# Fitting a minibinder to prefoldin subunit beta

A tyrosine near the target's C-terminus offers a binder both a broad aromatic ring and a hydroxyl group for hydrogen bonding. It belongs to prefoldin subunit beta from Thermoplasma volcanium.

Target sequence: MVEPNISSYLQNQLKQAQELEENIEKIATQRYQLDLSLKEIEKTLQELNKIDDKTPVYRSIGSILYKVDDKKKLIDELEEQLELTKIRINTLDKQQKSLEEKYKELQAAIRERYNQDNKKGAVS

Starting minibinder, 91 residues: DREYELIEELFEKLFAIARIDLAVIRRGHARPTPEEDEEIRRLIRIVRRLFRELAREFREQNADPAAQNILNAMQSWFRSLVAKYRELLAQ

A model of the two together, with the target as the first chain:
Amino acid sequence: MVEPNISSYLQNQLKQAQELEENIEKIATQRYQLDLSLKEIEKTLQELNKIDDKTPVYRSIGSILYKVDDKKKLIDELEEQLELTKIRINTLDKQQKSLEEKYKELQAAIRERYNQDNKKGAVS
Amino acid sequence: DREYELIEELFEKLFAIARIDLAVIRRGHARPTPEEDEEIRRLIRIVRRLFRELAREFREQNADPAAQNILNAMQSWFRSLVAKYRELLAQ
């Protein structure tokens, strides 16, 4: 009887589908959080580039505000953070694409297995 | 075989629902579009009908525990997909 073998196969494929769905969601959540950070950094850099050198700038570290002594150093730091954030987003985009391809392959594998079982007349 | 056809159609519809959920998730903090909402509600109705038909087939054919296990697993997956969709609507 082919049914017990196909049942085990389908249960395994369902488990894999759920694991892929969870991983895709995890990556999408991380990517969204990084995108918010990216937009915040970009906005901060835009505002810093608009003000003149005489305008005082303060940064928050926990509950304490510090006057920024060196705006150039702050800008350089933010630009580095921006580039690192872009790299991390790109990595997550590649991982998400790979997982989505595996999800499509899983669907195709299930279809192929059903086609083979149906053609063989797998009831004996 | 009617049972085989029902299982194949169920998988197709469940994957279709999952793709809608994942498309909304990918956009990040996005609600489903009206088109997505209409389609997923249509798919949910179809899946519910197919589960009723499959359950009937299993009773009529005196299906063994392995067949019942796959039905239970598919139902669990369906409930998970619907629950996720409801979360996406609420955000």

That tyrosine, Tyr114, lies at one end of a largely helical site. All structures and binding outcomes here are computational predictions, not measurements. Each mutant alters the binder and is compared with the working design, the best so far.

## Glu8 to Gln, Lys84 to Arg

Q: What follows from Glu8 to Gln in helix 1 and Lys84 to Arg in helix 3?

A: The pair is predicted to be advantageous and enters the working design. Where Glu8 only grazes the target, Gln8 rests against Tyr114 and hydrogen-bonds to Asn115. Arg84 keeps lysine's salt bridge to target Glu25 and also reaches Glu21, plausibly because its broad charged group can span neighboring acids.

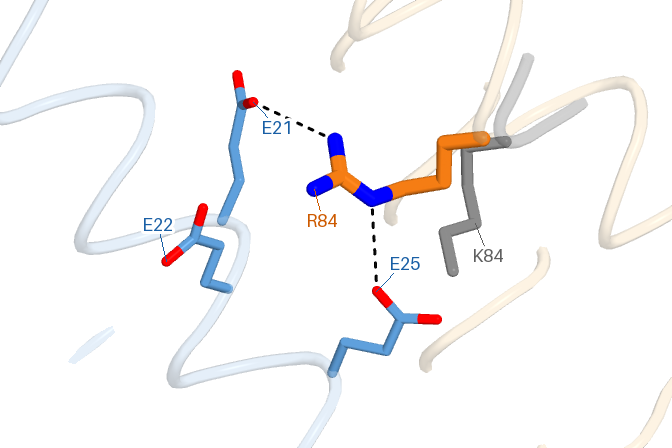
Lys84 to Arg, with the old side chain gray, the new one orange, and target Glu21, Glu22 and Glu25 blue. Each close-up shows one of several predicted models, with close polar atoms joined by dashes; some don't hold up in repeat predictions, and the text doesn't count them.

## Ile7 to Trp, Met74 to Phe, Trp77 to Asn

Q: How do Ile7 to Trp, Met74 to Phe and Trp77 to Asn fare?

A: They are predicted to be severely damaging. The binder sits differently, with position 7 leaving target Tyr114 for Leu14. Phe74 gains contacts around target Ala17, but Asn77 lacks tryptophan's contact with target Leu14 and its hydrogen bond to Glu21. Losing that large ring may unseat helix 3.

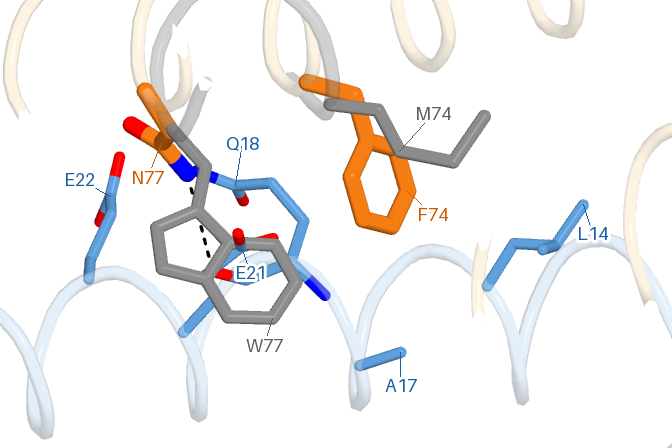
Trp77 to Asn and Met74 to Phe near target Leu14, Gln18 and Glu21, with the old binder overlaid on the new pose.

## Tyr4 to Met, Phe15 to Tyr, Ala73 to Met

Q: What about Tyr4 to Met, Phe15 to Tyr and Ala73 to Met?

A: This mutant is predicted to be damaging. The binder shifts, and Met4 lacks Tyr4's hydrogen bonds to target Tyr114 and Asn118. Tyr15 keeps target Tyr103 but loses Gln107 and Ile110. Met73's closer fit against target Gln11 and Leu14 apparently cannot compensate.

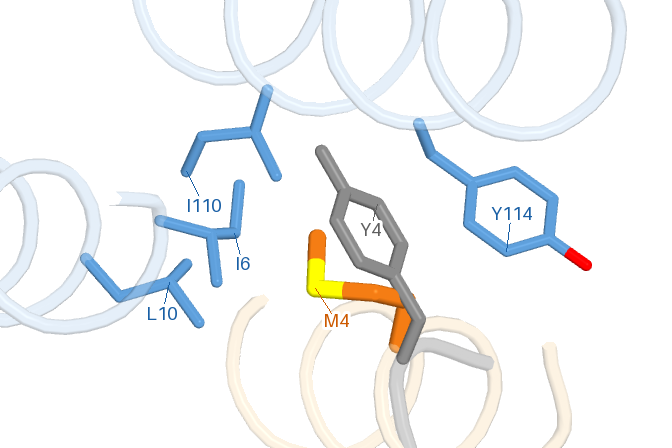
Tyr4 to Met near target Ile6, Leu10 and Tyr114, with the old binder overlaid on the new pose.

## Asp1 to Val, His29 to Tyr

Q: What do the loop mutations Asp1 to Val and His29 to Tyr do?

A: A strongly damaging effect is predicted. Position 1 has no lasting target contact either way. Tyr29 trades histidine's contact with target Tyr32 for hydrogen bonds to Thr29 and the Glu25 backbone. Binder Tyr4 and Gln8 also lose contacts, which may contribute.

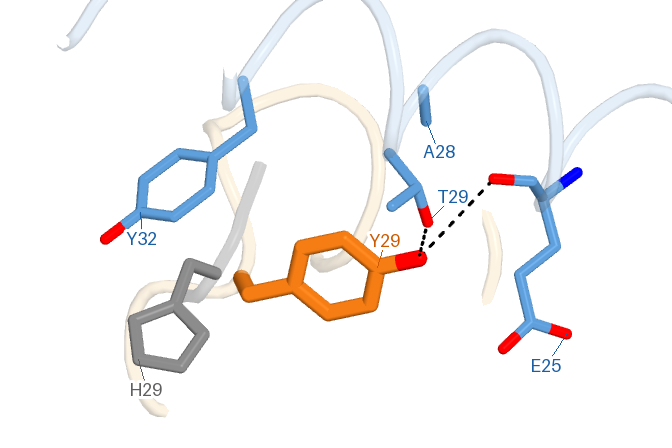
His29 to Tyr beside target Glu25, Thr29 and Tyr32.

## Tyr4 to His, Leu22 to Ile

Q: How does helix 1 take Tyr4 to His with Leu22 to Ile?

A: The combination is predicted to be damaging. His4 still touches target Tyr114 and Asn118, but without tyrosine's hydrogen bonds. Ile22 exchanges target Glu21 and Ile24 for Glu100, while binder Phe15 loses target Tyr103. Either mutation could be responsible.

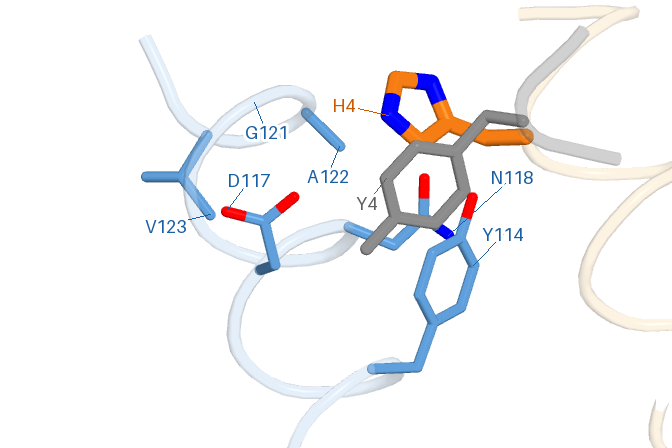
Tyr4 to His beside target Tyr114, Asp117 and Asn118.

## Tyr4 to Met, His29 to Phe, Asn69 to His

Q: What happens with Tyr4 to Met, His29 to Phe and Asn69 to His?

A: Together they are predicted to be highly damaging. Phe29 retains target Tyr32 and adds Thr29, while position 69 stays marginal. Met4 again forfeits the hydrogen bonds around target Tyr114 and the binder shifts, suggesting that those bonds help position helix 1.

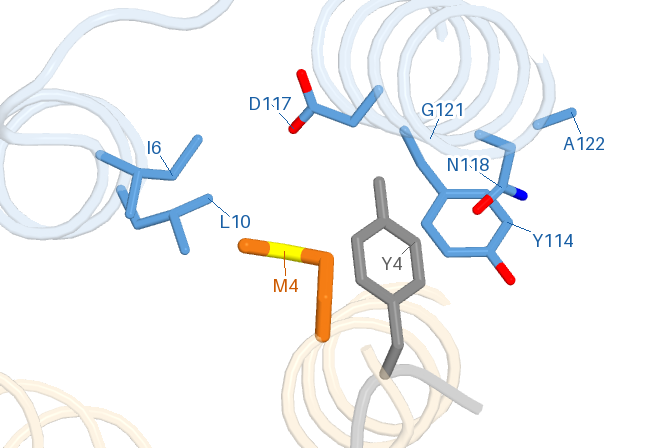
Tyr4 to Met among target Ile6, Tyr114 and Asn118.

## Tyr4 to His, Phe11 to Ile, Trp77 to Gln

Q: Where do Tyr4 to His, Phe11 to Ile and Trp77 to Gln lead?

A: The predicted result is damaging. His4 does hydrogen-bond to target Tyr114 and Asn118 here, and Gln77 preserves the bond to target Glu21. However, the smaller side chains at 11 and 77 both lose target Leu14, so reduced hydrophobic burial is a possible cause.

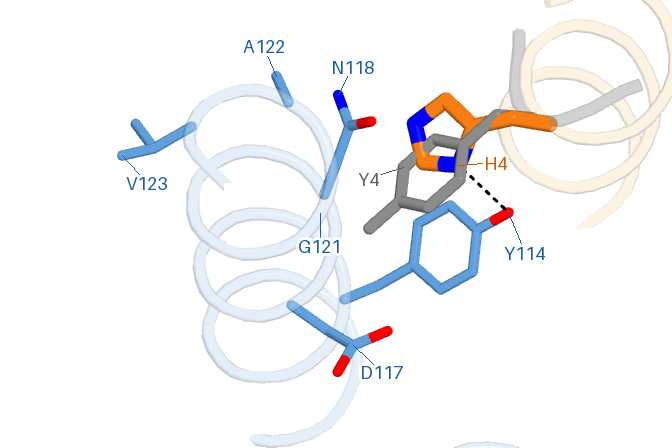
Tyr4 to His near target Tyr114, Asp117 and Asn118.

## Ala18 to Gly, Glu87 to Arg

Q: What is the effect of Ala18 to Gly with Glu87 to Arg?

A: This mutant is predicted to be advantageous and becomes the working design. Position 18 only skims target Glu21 and Tyr103, before and after. In helix 3, Glu87 holds a negative charge near target Glu25, whereas Arg87 forms a salt bridge with it. Turning repulsion into attraction is a likely explanation, though neither mutation is tested alone.

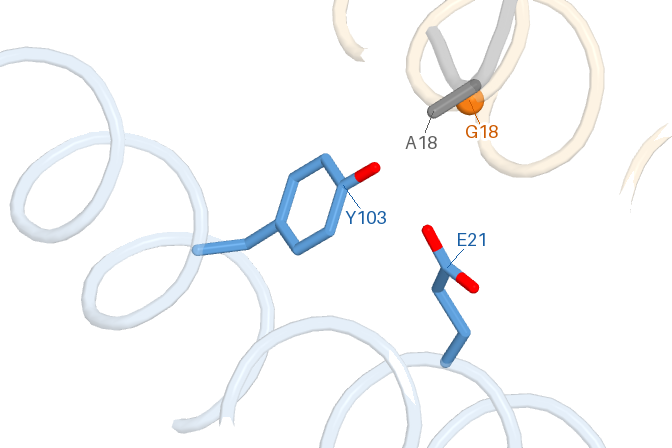
Ala18 to Gly opposite target Glu21 and Tyr103.

## Phe11 to Leu, Arg19 to Leu, Leu22 to Ile

Q: How do Phe11 to Leu, Arg19 to Leu and Leu22 to Ile combine?

A: They are predicted to be advantageous, and all carry forward. Arg19 hydrogen-bonds to target Gln107 but lies near the like-charged Arg111. Leu19 instead nestles against target Tyr103 and Lys104, perhaps replacing repulsion with nonpolar contact. Ile22 keeps target Ile24 and Tyr103 and adds Glu100, while Leu11 draws back from target Leu10, Leu14 and Ile110. Ile22 also appears in a damaging mutant, so its own contribution is uncertain.

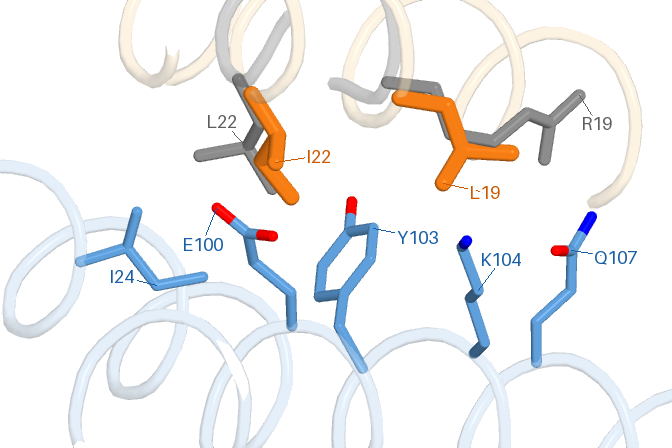
Leu22 to Ile and Arg19 to Leu beside target Ile24, Glu100, Tyr103 and Lys104.

## Gln8 to Tyr, Ile25 to Tyr

Q: What comes of Gln8 to Tyr and Ile25 to Tyr?

A: The pair is predicted to be tolerated, leaving the working design unchanged. Tyr8 gains target Leu10 and Ile110 but drops the Asn115 hydrogen bond, and Tyr25 adds a bond to target Glu25. Binder Tyr4 loses target Tyr114 and Asn118, possibly cancelling the gains.

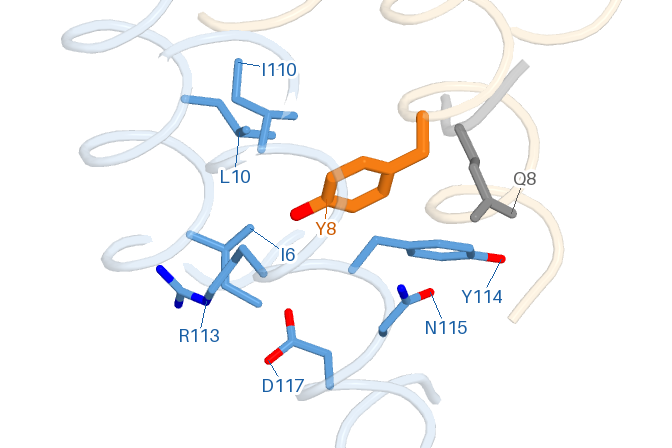
Gln8 to Tyr among target Leu10, Ile110, Tyr114 and Asn115.

## Ala66 to Leu, Arg84 to His

Q: How does helix 3 respond to Ala66 to Leu and Arg84 to His?

A: The prediction is neutral, and neither is kept. Leu66 maintains its backbone hydrogen bond to target Ser7 and reaches Pro4. His84 gives up the salt bridges to target Glu21 and Glu25, a loss that binder Arg87 may cushion.

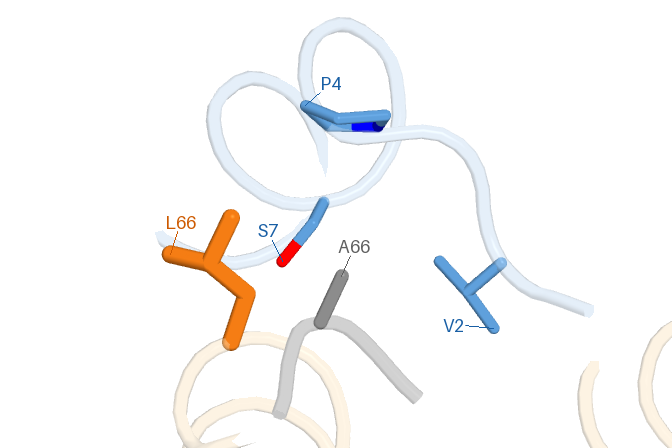
Ala66 to Leu near target Val2, Pro4 and Ser7.

## Asp1 to Phe, Ile70 to Thr

Q: What results from Asp1 to Phe with Ile70 to Thr?

A: These are predicted to be tolerated, without gain, and are not retained. Position 1 moves from target Met1 to Ala122. Thr70 replaces isoleucine's packing against target Ser7 and Leu10 with a hydrogen bond to Ser7, seemingly an even exchange.

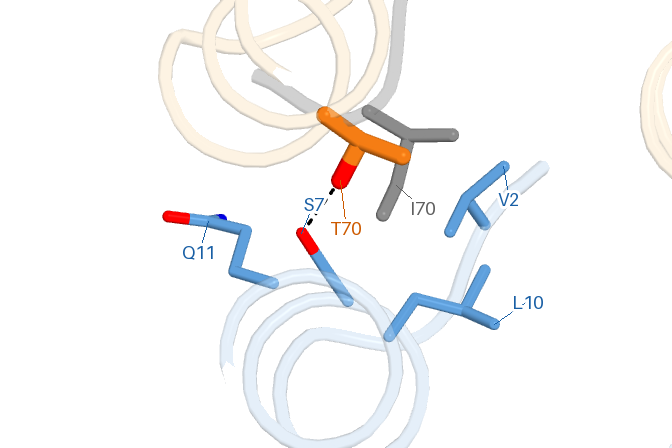
Ile70 to Thr beside target Ser7, Leu10 and Gln11.

## Tyr4 to Arg, Leu11 to Ile

Q: How do Tyr4 to Arg and Leu11 to Ile compare?

A: Predicted to be tolerated, they leave the working design in place. Like tyrosine, Arg4 lies against target Tyr114 and bonds to its backbone, and it adds a salt bridge to Asp117. Ile11 sits closer to target Leu10 and Leu14. Contacts lost by binder Ile7 and Gln8 may offset this.

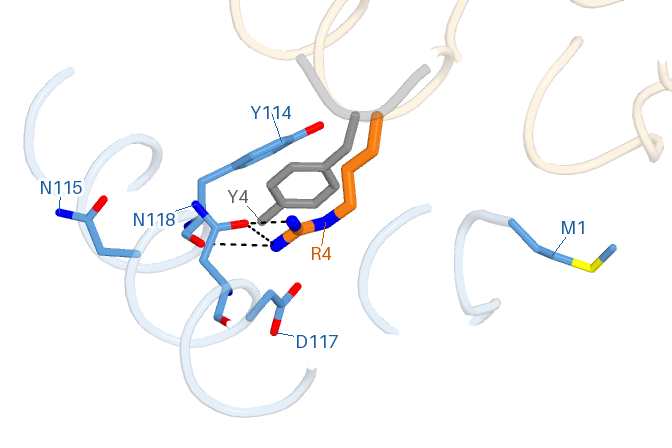
Tyr4 to Arg near target Tyr114, Asp117 and Asn118.

## Tyr4 to His, Gln8 to Ala, Leu19 to Asn

Q: What do Tyr4 to His, Gln8 to Ala and Leu19 to Asn bring?

A: Little change is predicted, so they are tolerated but not adopted. His4 hydrogen-bonds to target Tyr114 and Asn118, while Ala8 loses the bond to target Asn115. Asn19 swaps target Tyr103 and Lys104 for a bond to Gln107, suggesting that position 19 need not be hydrophobic.

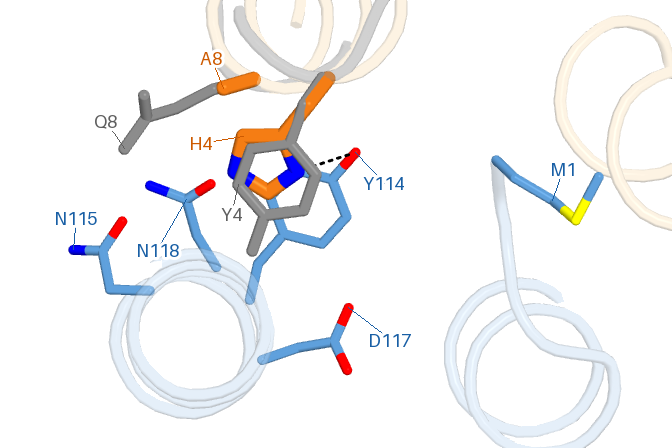
Tyr4 to His and Gln8 to Ala beside target Tyr114, Asn115 and Asn118.

## Glu3 to Phe, Phe15 to Asn

Q: What follows from Glu3 to Phe and Phe15 to Asn?

A: This pair is predicted to be severely damaging. Phe3 trades a hydrogen bond to target Met1 for contact with Val2. Asn15 keeps target Gln107 but loses Tyr103 and Ile110, probably being too small and polar to cover that patch.

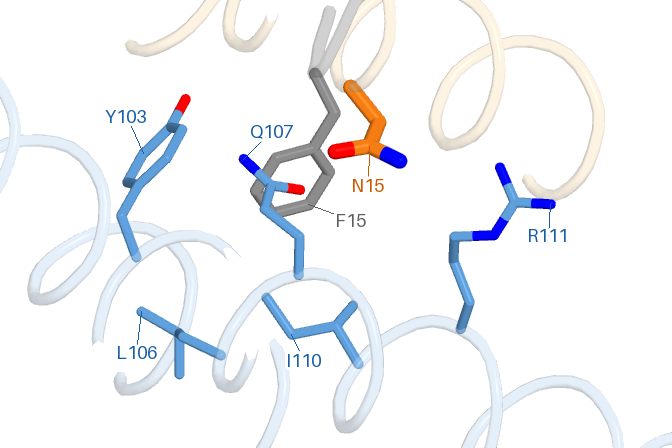
Phe15 to Asn facing target Tyr103, Gln107 and Ile110.

## What this target wants from a binder

Best design overall: DREYELIQELLEKLFAIGLIDIAVIRRGHARPTPEEDEEIRRLIRIVRRLFRELAREFREQNADPAAQNILNAMQSWFRSLVARYRRLLAQ

It carries Gln8, Leu11, Gly18, Leu19, Ile22, Arg84 and Arg87. Together these are predicted to be strongly advantageous over the start, with a confidently modelled interface.

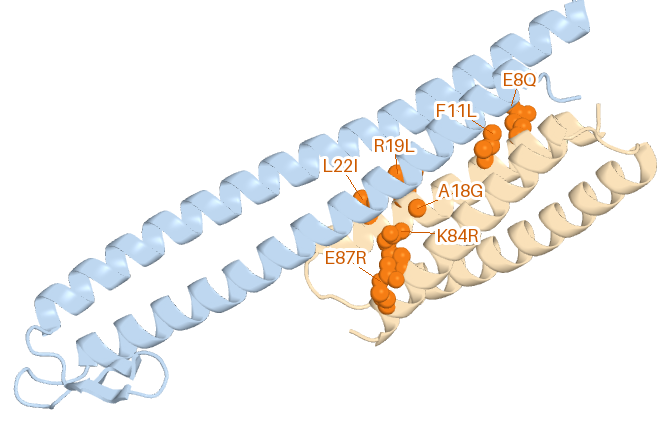
The final complex, with the target pale blue, the binder pale orange and side chains that differ from the start as orange spheres.

The predictions favor large aromatic side chains at binder positions 15 and 77: phenylalanine across target Tyr103 and Ile110, and tryptophan over target Leu14 with a hydrogen bond to Glu21. Binder position 4 appears to suit a side chain that both packs and hydrogen-bonds around target Tyr114. Tyrosine does so, as do arginine and, in some settings, histidine.

They also favor positive charge from binder positions 84 and 87 facing target Glu21 and Glu25, an uncharged residue at binder position 19, and binder His29 against target Tyr32. Binder positions 8, 25, 66 and 70 look more permissive.

Since mutations come in groups, individual preferences remain inferences. On that basis, the predictions argue against methionine at binder position 4, small polar replacements at 15 or 77, larger rings at 29, and an acid at 87.